A shallow protein surface that mixes aromatic and aliphatic side chains with charged and polar ones poses a double problem: a binder has to cover the greasy groups without stranding polar ones away from water. The site studied here, formed by strands, loops and a few helical residues of a bacterial KOW domain-containing protein, had such a mixture. The binder was a nanobody, numbered sequentially along its chain rather than by an antibody scheme. Every structure and binding effect below was computed, and none was measured.

Target sequence: MSSKIQIGDHVKIHLGSKHGDKAGWYEGKVIKIDPYSKHRSFYWVELDESAQTILNIKQISVFNPKNIEKIEE

Starting nanobody: EVQLLESGGGEVQPGGSLRLSCAASGFTSDLAFMSWYRQAPGKQREWVSVISITGFAYYAESVKGRFTISRDNAKNTLYLQMSSLRAEDTAVYYCTSAKLSGVIYPNDADYWGQGTLVTVKP

The starting nanobody, which could not be placed reliably on the target, served as the first working design. Round 1 tested Pro106Thr in CDR3, and predicted affinity stayed about the same. Threonine frees the backbone from proline's ring and adds a hydroxyl, but neither version had a dependable pose from which to read contacts. Proline was retained.

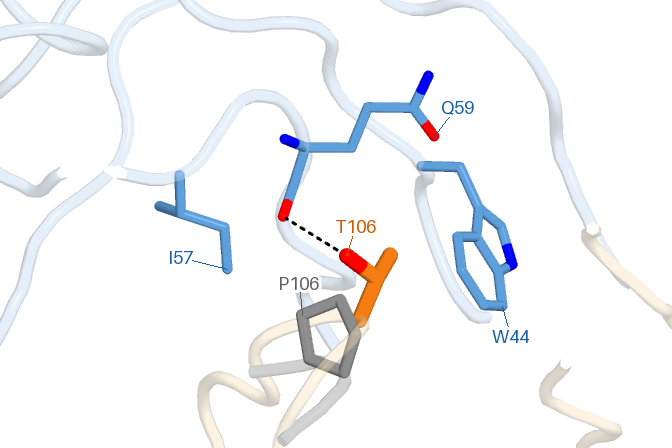
Pro106Thr near target Trp44, Ile57 and Gln59, with the old side chain gray, the new one orange and target residues blue. Here and below, any dashes link polar atoms that lie close in one sampled model; the text counts only contacts that most of the models share.

In round 2, Ser52Tyr in CDR2 ranked level with the working design. Exchanging a small alcohol for a large phenol left the binder's placement uncertain, and serine stayed.

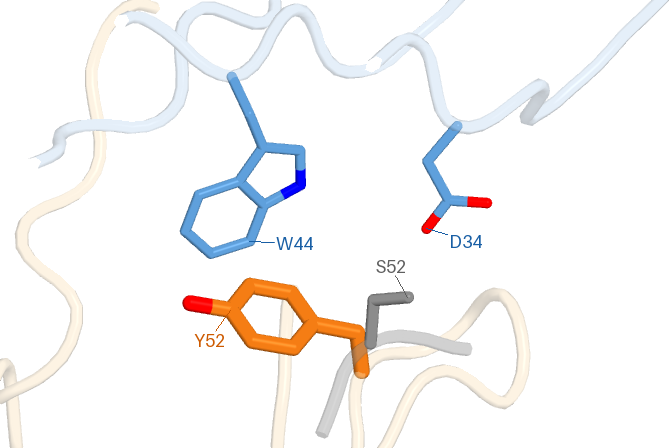
Ser52Tyr with target Asp34 and Trp44.

Gly102Asp, in CDR3, was computed to be neutral in round 3. This variant did settle into a defined pose, with Asp102 forming backbone hydrogen bonds to target Phe63 and Asn64, and also resting against Asn64 with a further hydrogen bond. A clearer pose did not bring a better ranking, so glycine was kept.

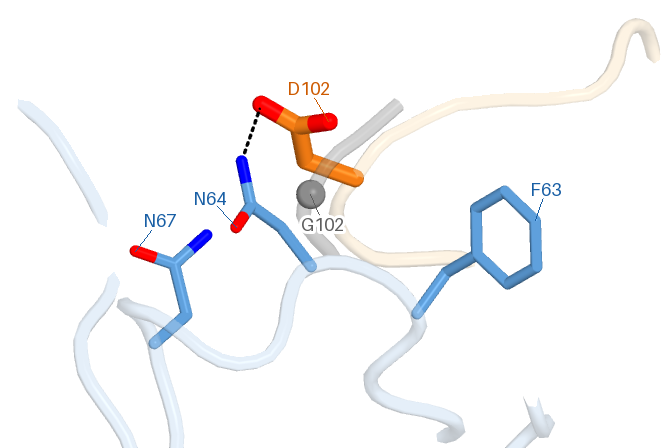
Gly102Asp beside target Phe63, Asn64 and Asn67.

Round 4 enlarged a CDR3 ring with Tyr105Trp, and the modelled interaction was essentially unchanged. The indole lay against target His19, Leu55, Ile57 and Ile60. That largely nonpolar patch is a reasonable home for an aromatic ring, but tryptophan showed no advantage and was not adopted.

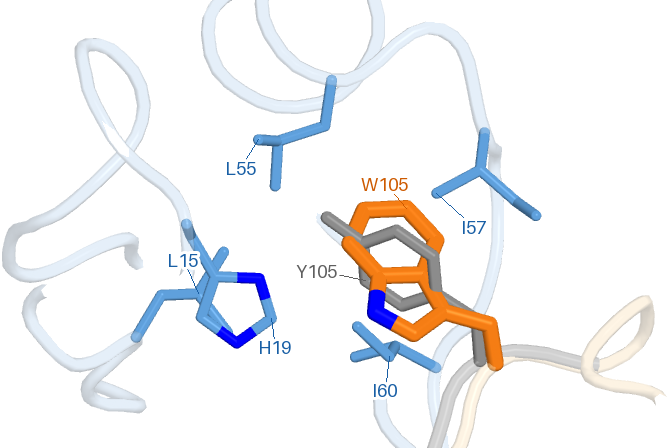
Tyr105Trp among target Leu15, His19, Leu55, Ile57 and Ile60.

The CDR3 replacement Val103Ile scored alongside the working design in round 5. Isoleucine touched target Ile60, Val62 and Asn67. The surface apparently accommodated an extra carbon without rewarding it, and valine remained.

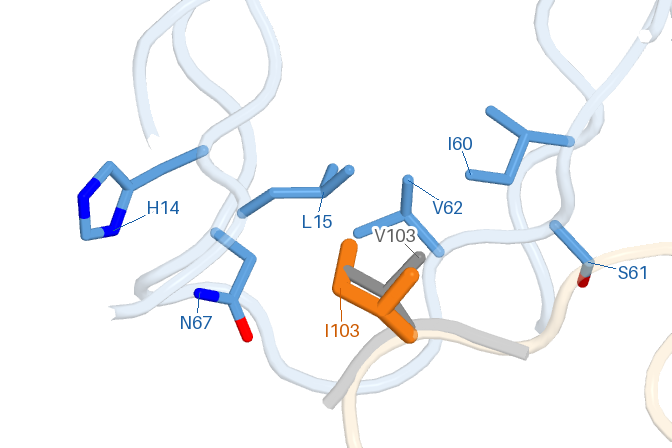
Val103Ile with target residues including Leu15, Ile60, Val62 and Asn67.

Round 6 tried Ile104Thr, one step along CDR3, with no real shift in predicted affinity. Thr104 was hydrogen-bonded to target Ser61, main chain to main chain. Such a bond needs no particular side chain, which may explain the indifference. Isoleucine stayed.

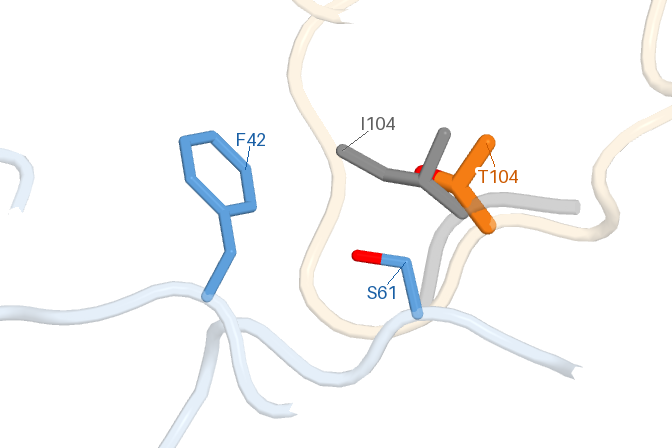
Ile104Thr next to target Phe42 and Ser61.

In round 7, Thr54Phe in CDR2 ranked worse and was dropped. Neither version gave a trustworthy pose, so poor accommodation of the bulky ring could only be a conjecture.

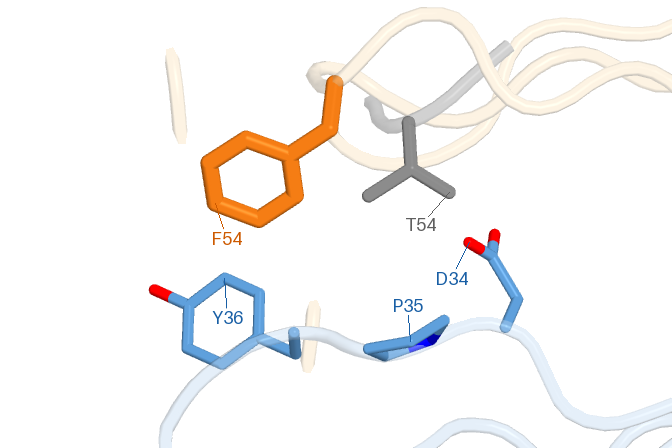
Thr54Phe near target Asp34, Pro35 and Tyr36.

Round 8 returned to CDR3 with Gly102Lys, which was computed to be unfavorable. There were no reliable contacts to compare. Since aspartate had been tolerated here, the length or positive charge of lysine was a likelier cause than the loss of glycine itself. The replacement was discarded.

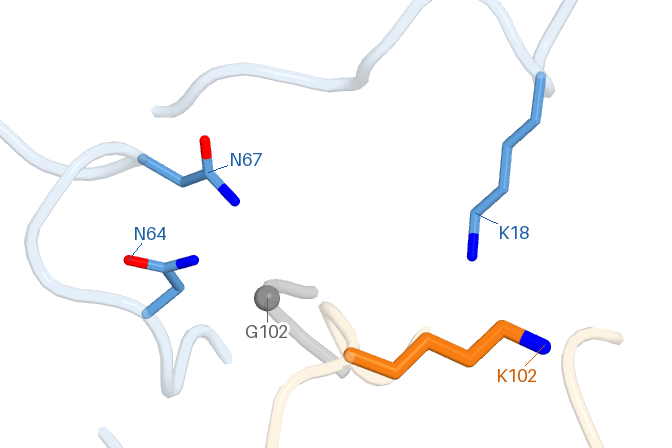
Gly102Lys with target Lys18, Asn64 and Asn67.

Predicted affinity was lower with Ser101Leu in round 9. A small polar CDR3 residue had become a larger greasy one, but with the binder's position unresolved, contacts offered no explanation. Serine was kept.

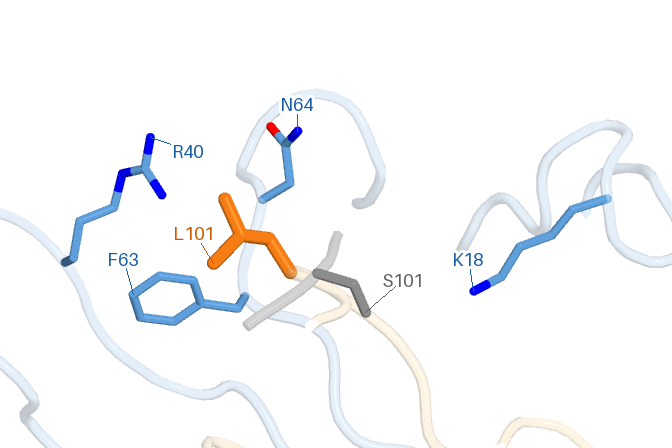
Ser101Leu near target Lys18, Arg40, Phe63 and Asn64.

Round 10 removed a CDR2 ring through Tyr58Ser, and the ranking hardly moved. Both poses were uncertain, so the result said little about what tyrosine might contribute in a well-seated binder. The working design was unchanged.

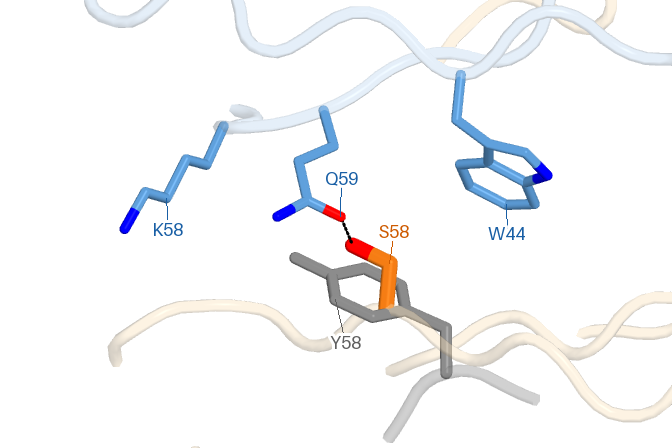
Tyr58Ser alongside target Trp44, Lys58 and Gln59.

Ala32Ile in CDR1 scored about even with the working design in round 11. The added hydrophobic bulk produced no definite binding arrangement, and alanine stayed.

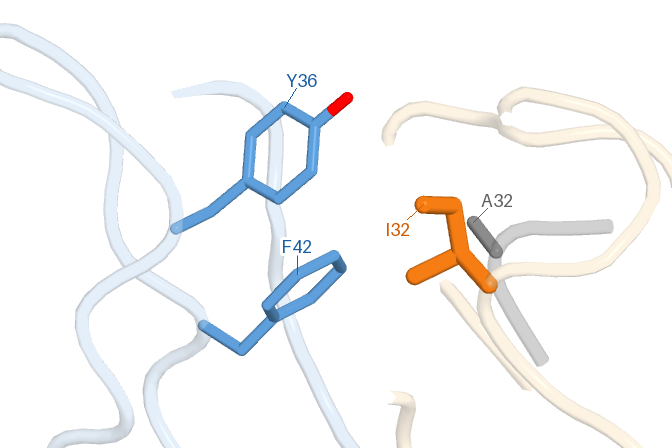
Ala32Ile beside target Tyr36 and Phe42.

Round 12 tested Ser52Thr in CDR2, and the modelled interaction got stronger. The binder now took a defined pose, with Thr52 hydrogen-bonded to target Asp34. Threonine keeps serine's hydroxyl and adds a methyl branch, which may help hold that hydroxyl toward the carboxylate; the hydroxyl of tyrosine, tried earlier, would sit much farther out. The Thr52 variant became the working design.

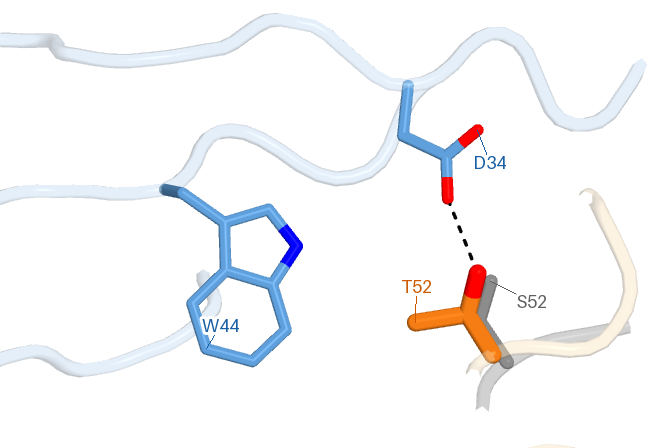
Ser52Thr with target Asp34 and Trp44.

In round 13, Phe33Asn in CDR1 ranked far worse. Phenylalanine had nestled against target Phe42, Trp44 and Ser61, whereas the asparagine variant lost its defined pose. A short polar amide presumably could not stand in for a ring covering aromatic surface. Phe33 was retained.

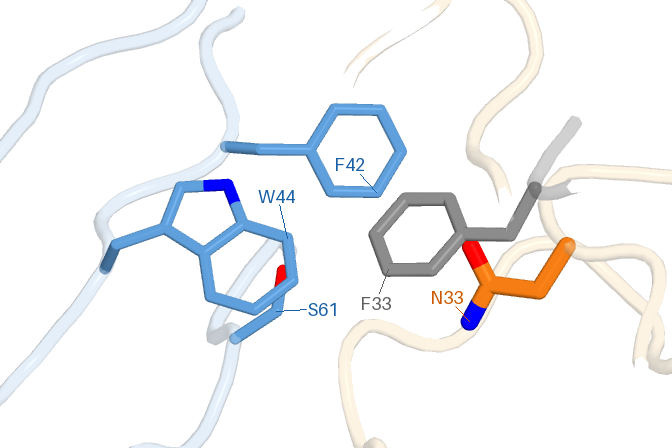
Phe33Asn facing target Phe42, Trp44 and Ser61.

Gly55Lys left predicted affinity about where it was in round 14. Neither residue at this CDR2 position made a lasting contact with the target, consistent with a lysine pointing into solvent. It was not carried forward.

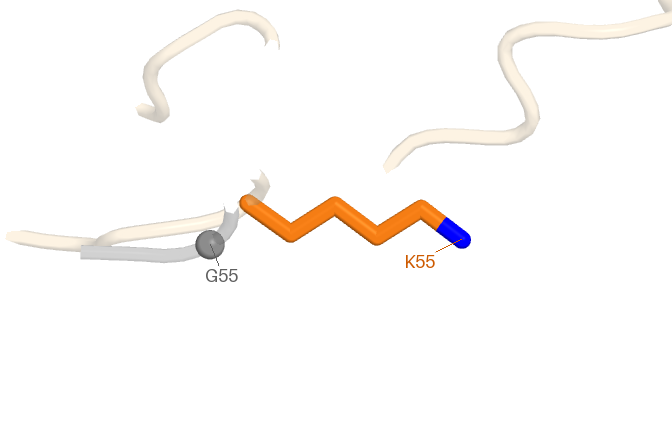
Gly55Lys, with no target residue near enough to be drawn.

Round 15 introduced Tyr58Asp in CDR2, which was computed to be strongly unfavorable. Tyrosine had leaned on target Gln59, and with aspartate the binder could no longer be placed reliably. Serine had been neutral here, though in a design with no settled pose to lose, so the penalty could reflect the missing ring, the new charge or both. Tyrosine stayed.

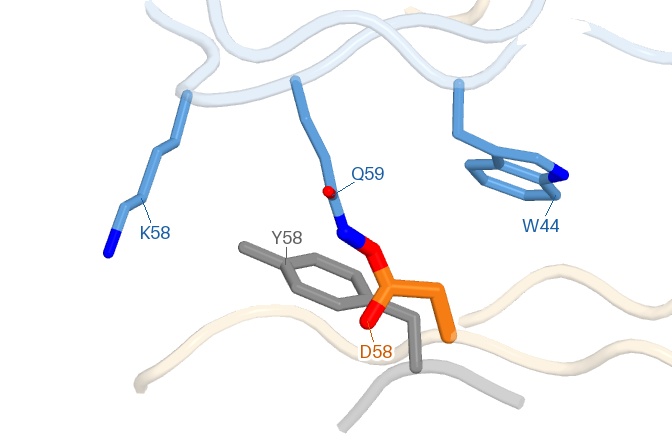
Tyr58Asp alongside target Trp44, Lys58 and Gln59.

With Phe56Tyr in round 16, predicted affinity was much higher. The CDR2 phenylalanine had lain against target Lys32, Asp34 and Trp44. Tyrosine kept the Lys32 and Trp44 contacts, gave up Asp34 and formed a hydrogen bond to target Gln59. In CDR3, Leu100 also gained contact with target Tyr36, and Tyr105 with target Leu15 and His19. The hydroxyl probably added a polar anchor to an already useful ring, perhaps seating the whole binder better. Tyr56 joined Thr52 in the working design.

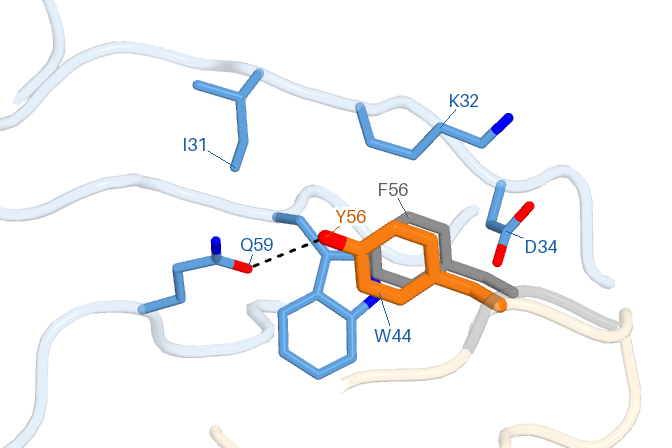
Phe56Tyr among target Ile31, Lys32, Asp34, Trp44 and Gln59.

Thr54Arg, in CDR2, scored far below the working design in round 17. Threonine had been hydrogen-bonded to target Asp34, and the arginine variant had no dependable pose. A nearby carboxylate evidently did not guarantee a useful salt bridge. Together with the phenylalanine result, this suggested too little room for a large side chain, and arginine was rejected.

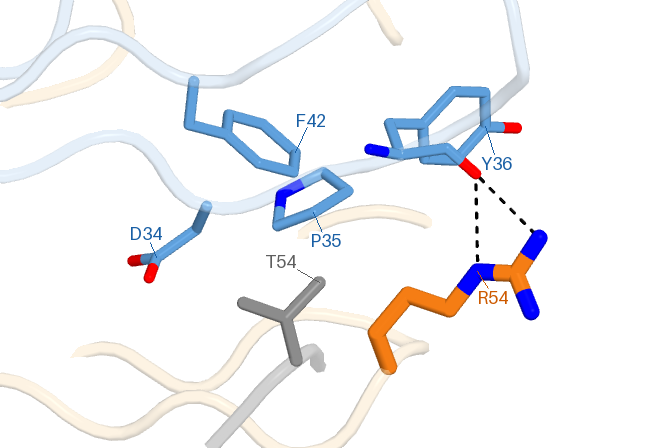
Thr54Arg near target Asp34, Pro35, Tyr36 and Phe42.

Round 18 made the CDR2 replacement Thr52Ile, and the modelled interaction got much weaker. Threonine had both hydrogen-bonded to target Asp34 and touched Trp44; isoleucine touched Phe42 and Trp44 but had no hydroxyl to offer. Binder Tyr105 picked up target Leu55, while binder Phe33 lost target Trp44 and binder Pro106 lost target Gln59. Nonpolar contact apparently could not repay the missing hydrogen bond and the disturbed packing, so Thr52 was kept.

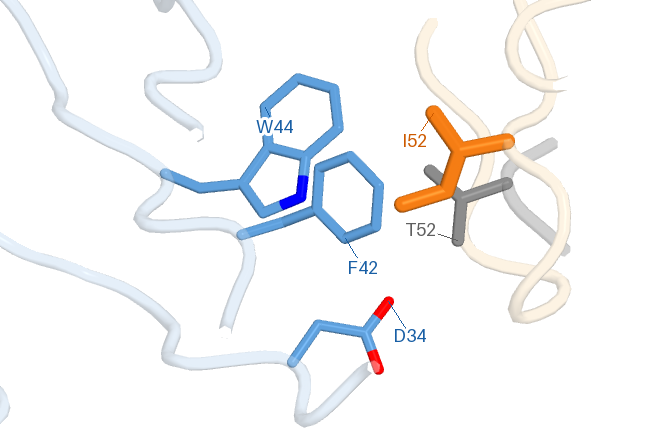
Thr52Ile with target Asp34, Phe42 and Trp44.

In round 19, Thr54Gly in CDR2 ranked far better. Glycine gave up threonine's hydrogen bond to target Asp34 and only grazed Asp34 and Pro35. Around it, however, binder Ala32 came to rest on target Tyr36, and binder Thr52 and Tyr56 gained packing against Asp34. Removing the side chain may have let the loop turn more easily or lie closer, a reading that also fitted the penalties for phenylalanine and arginine. Gly54 was carried forward.

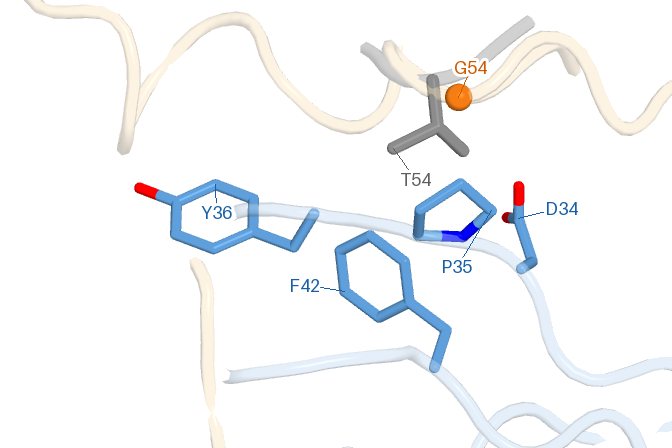
Thr54Gly near target Asp34, Pro35, Tyr36 and Phe42.

The best design overall combined Ser52Thr, Thr54Gly and Phe56Tyr, all in CDR2. It ranked far better than the starting nanobody, and its interface was predicted with confidence.

Final nanobody: EVQLLESGGGEVQPGGSLRLSCAASGFTSDLAFMSWYRQAPGKQREWVSVITIGGYAYYAESVKGRFTISRDNAKNTLYLQMSSLRAEDTAVYYCTSAKLSGVIYPNDADYWGQGTLVTVKP

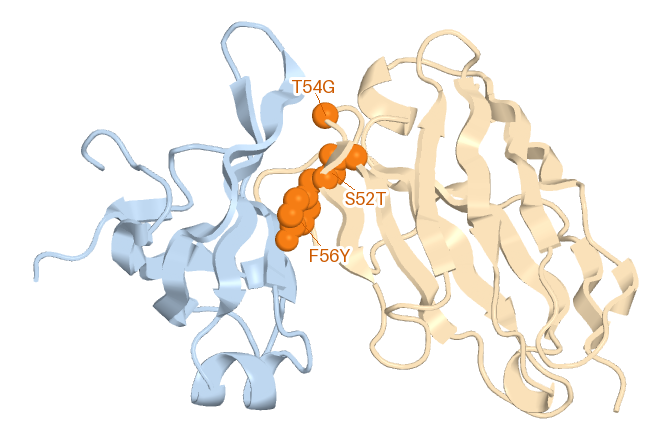
The whole final complex, with the target pale blue, the binder pale orange and the side chains that differ from the start as orange spheres.

Taken together, the predictions favored a binder that covered the target's aromatic residues while supplying well-placed hydroxyls to their polar neighbors. In CDR2, that meant threonine at 52 to bond with target Asp34, glycine at 54, and tyrosine at 56 to lie on target Lys32 and Trp44 while bonding to Gln59. They also favored keeping binder Phe33 against target Phe42 and Trp44, and binder Tyr58 against Gln59. In the final model, binder Ala32 and Ile53 covered target Tyr36, and framework Glu61 formed a salt bridge with target Lys58, although positions 53 and 61 were never varied.

CDR3 carried the rest of the modelled interface. The backbone of Gly102 paired with target Phe63 and Asn64, and that of Ile104 with target Ser61. Hydrophobic side chains flanked this pairing: binder Leu100 met target Tyr36, Phe42 and Phe63, Val103 met Leu15, Ile60 and Val62, Tyr105 met Ile57 and Ile60, and Pro106 met Trp44 and Ile57. The replacements tried at binder positions 103 to 106, all in the starting background, brought no predicted gain.

The predictions disfavored bulk at binder position 54, a purely nonpolar side chain in place of Thr52, a small polar residue at 33, aspartate at 58, leucine at 101 and lysine at 102. They did not value every hydrogen bond equally: the hydroxyl at 52 was worth keeping, whereas the one at 54 was better surrendered along with its side chain.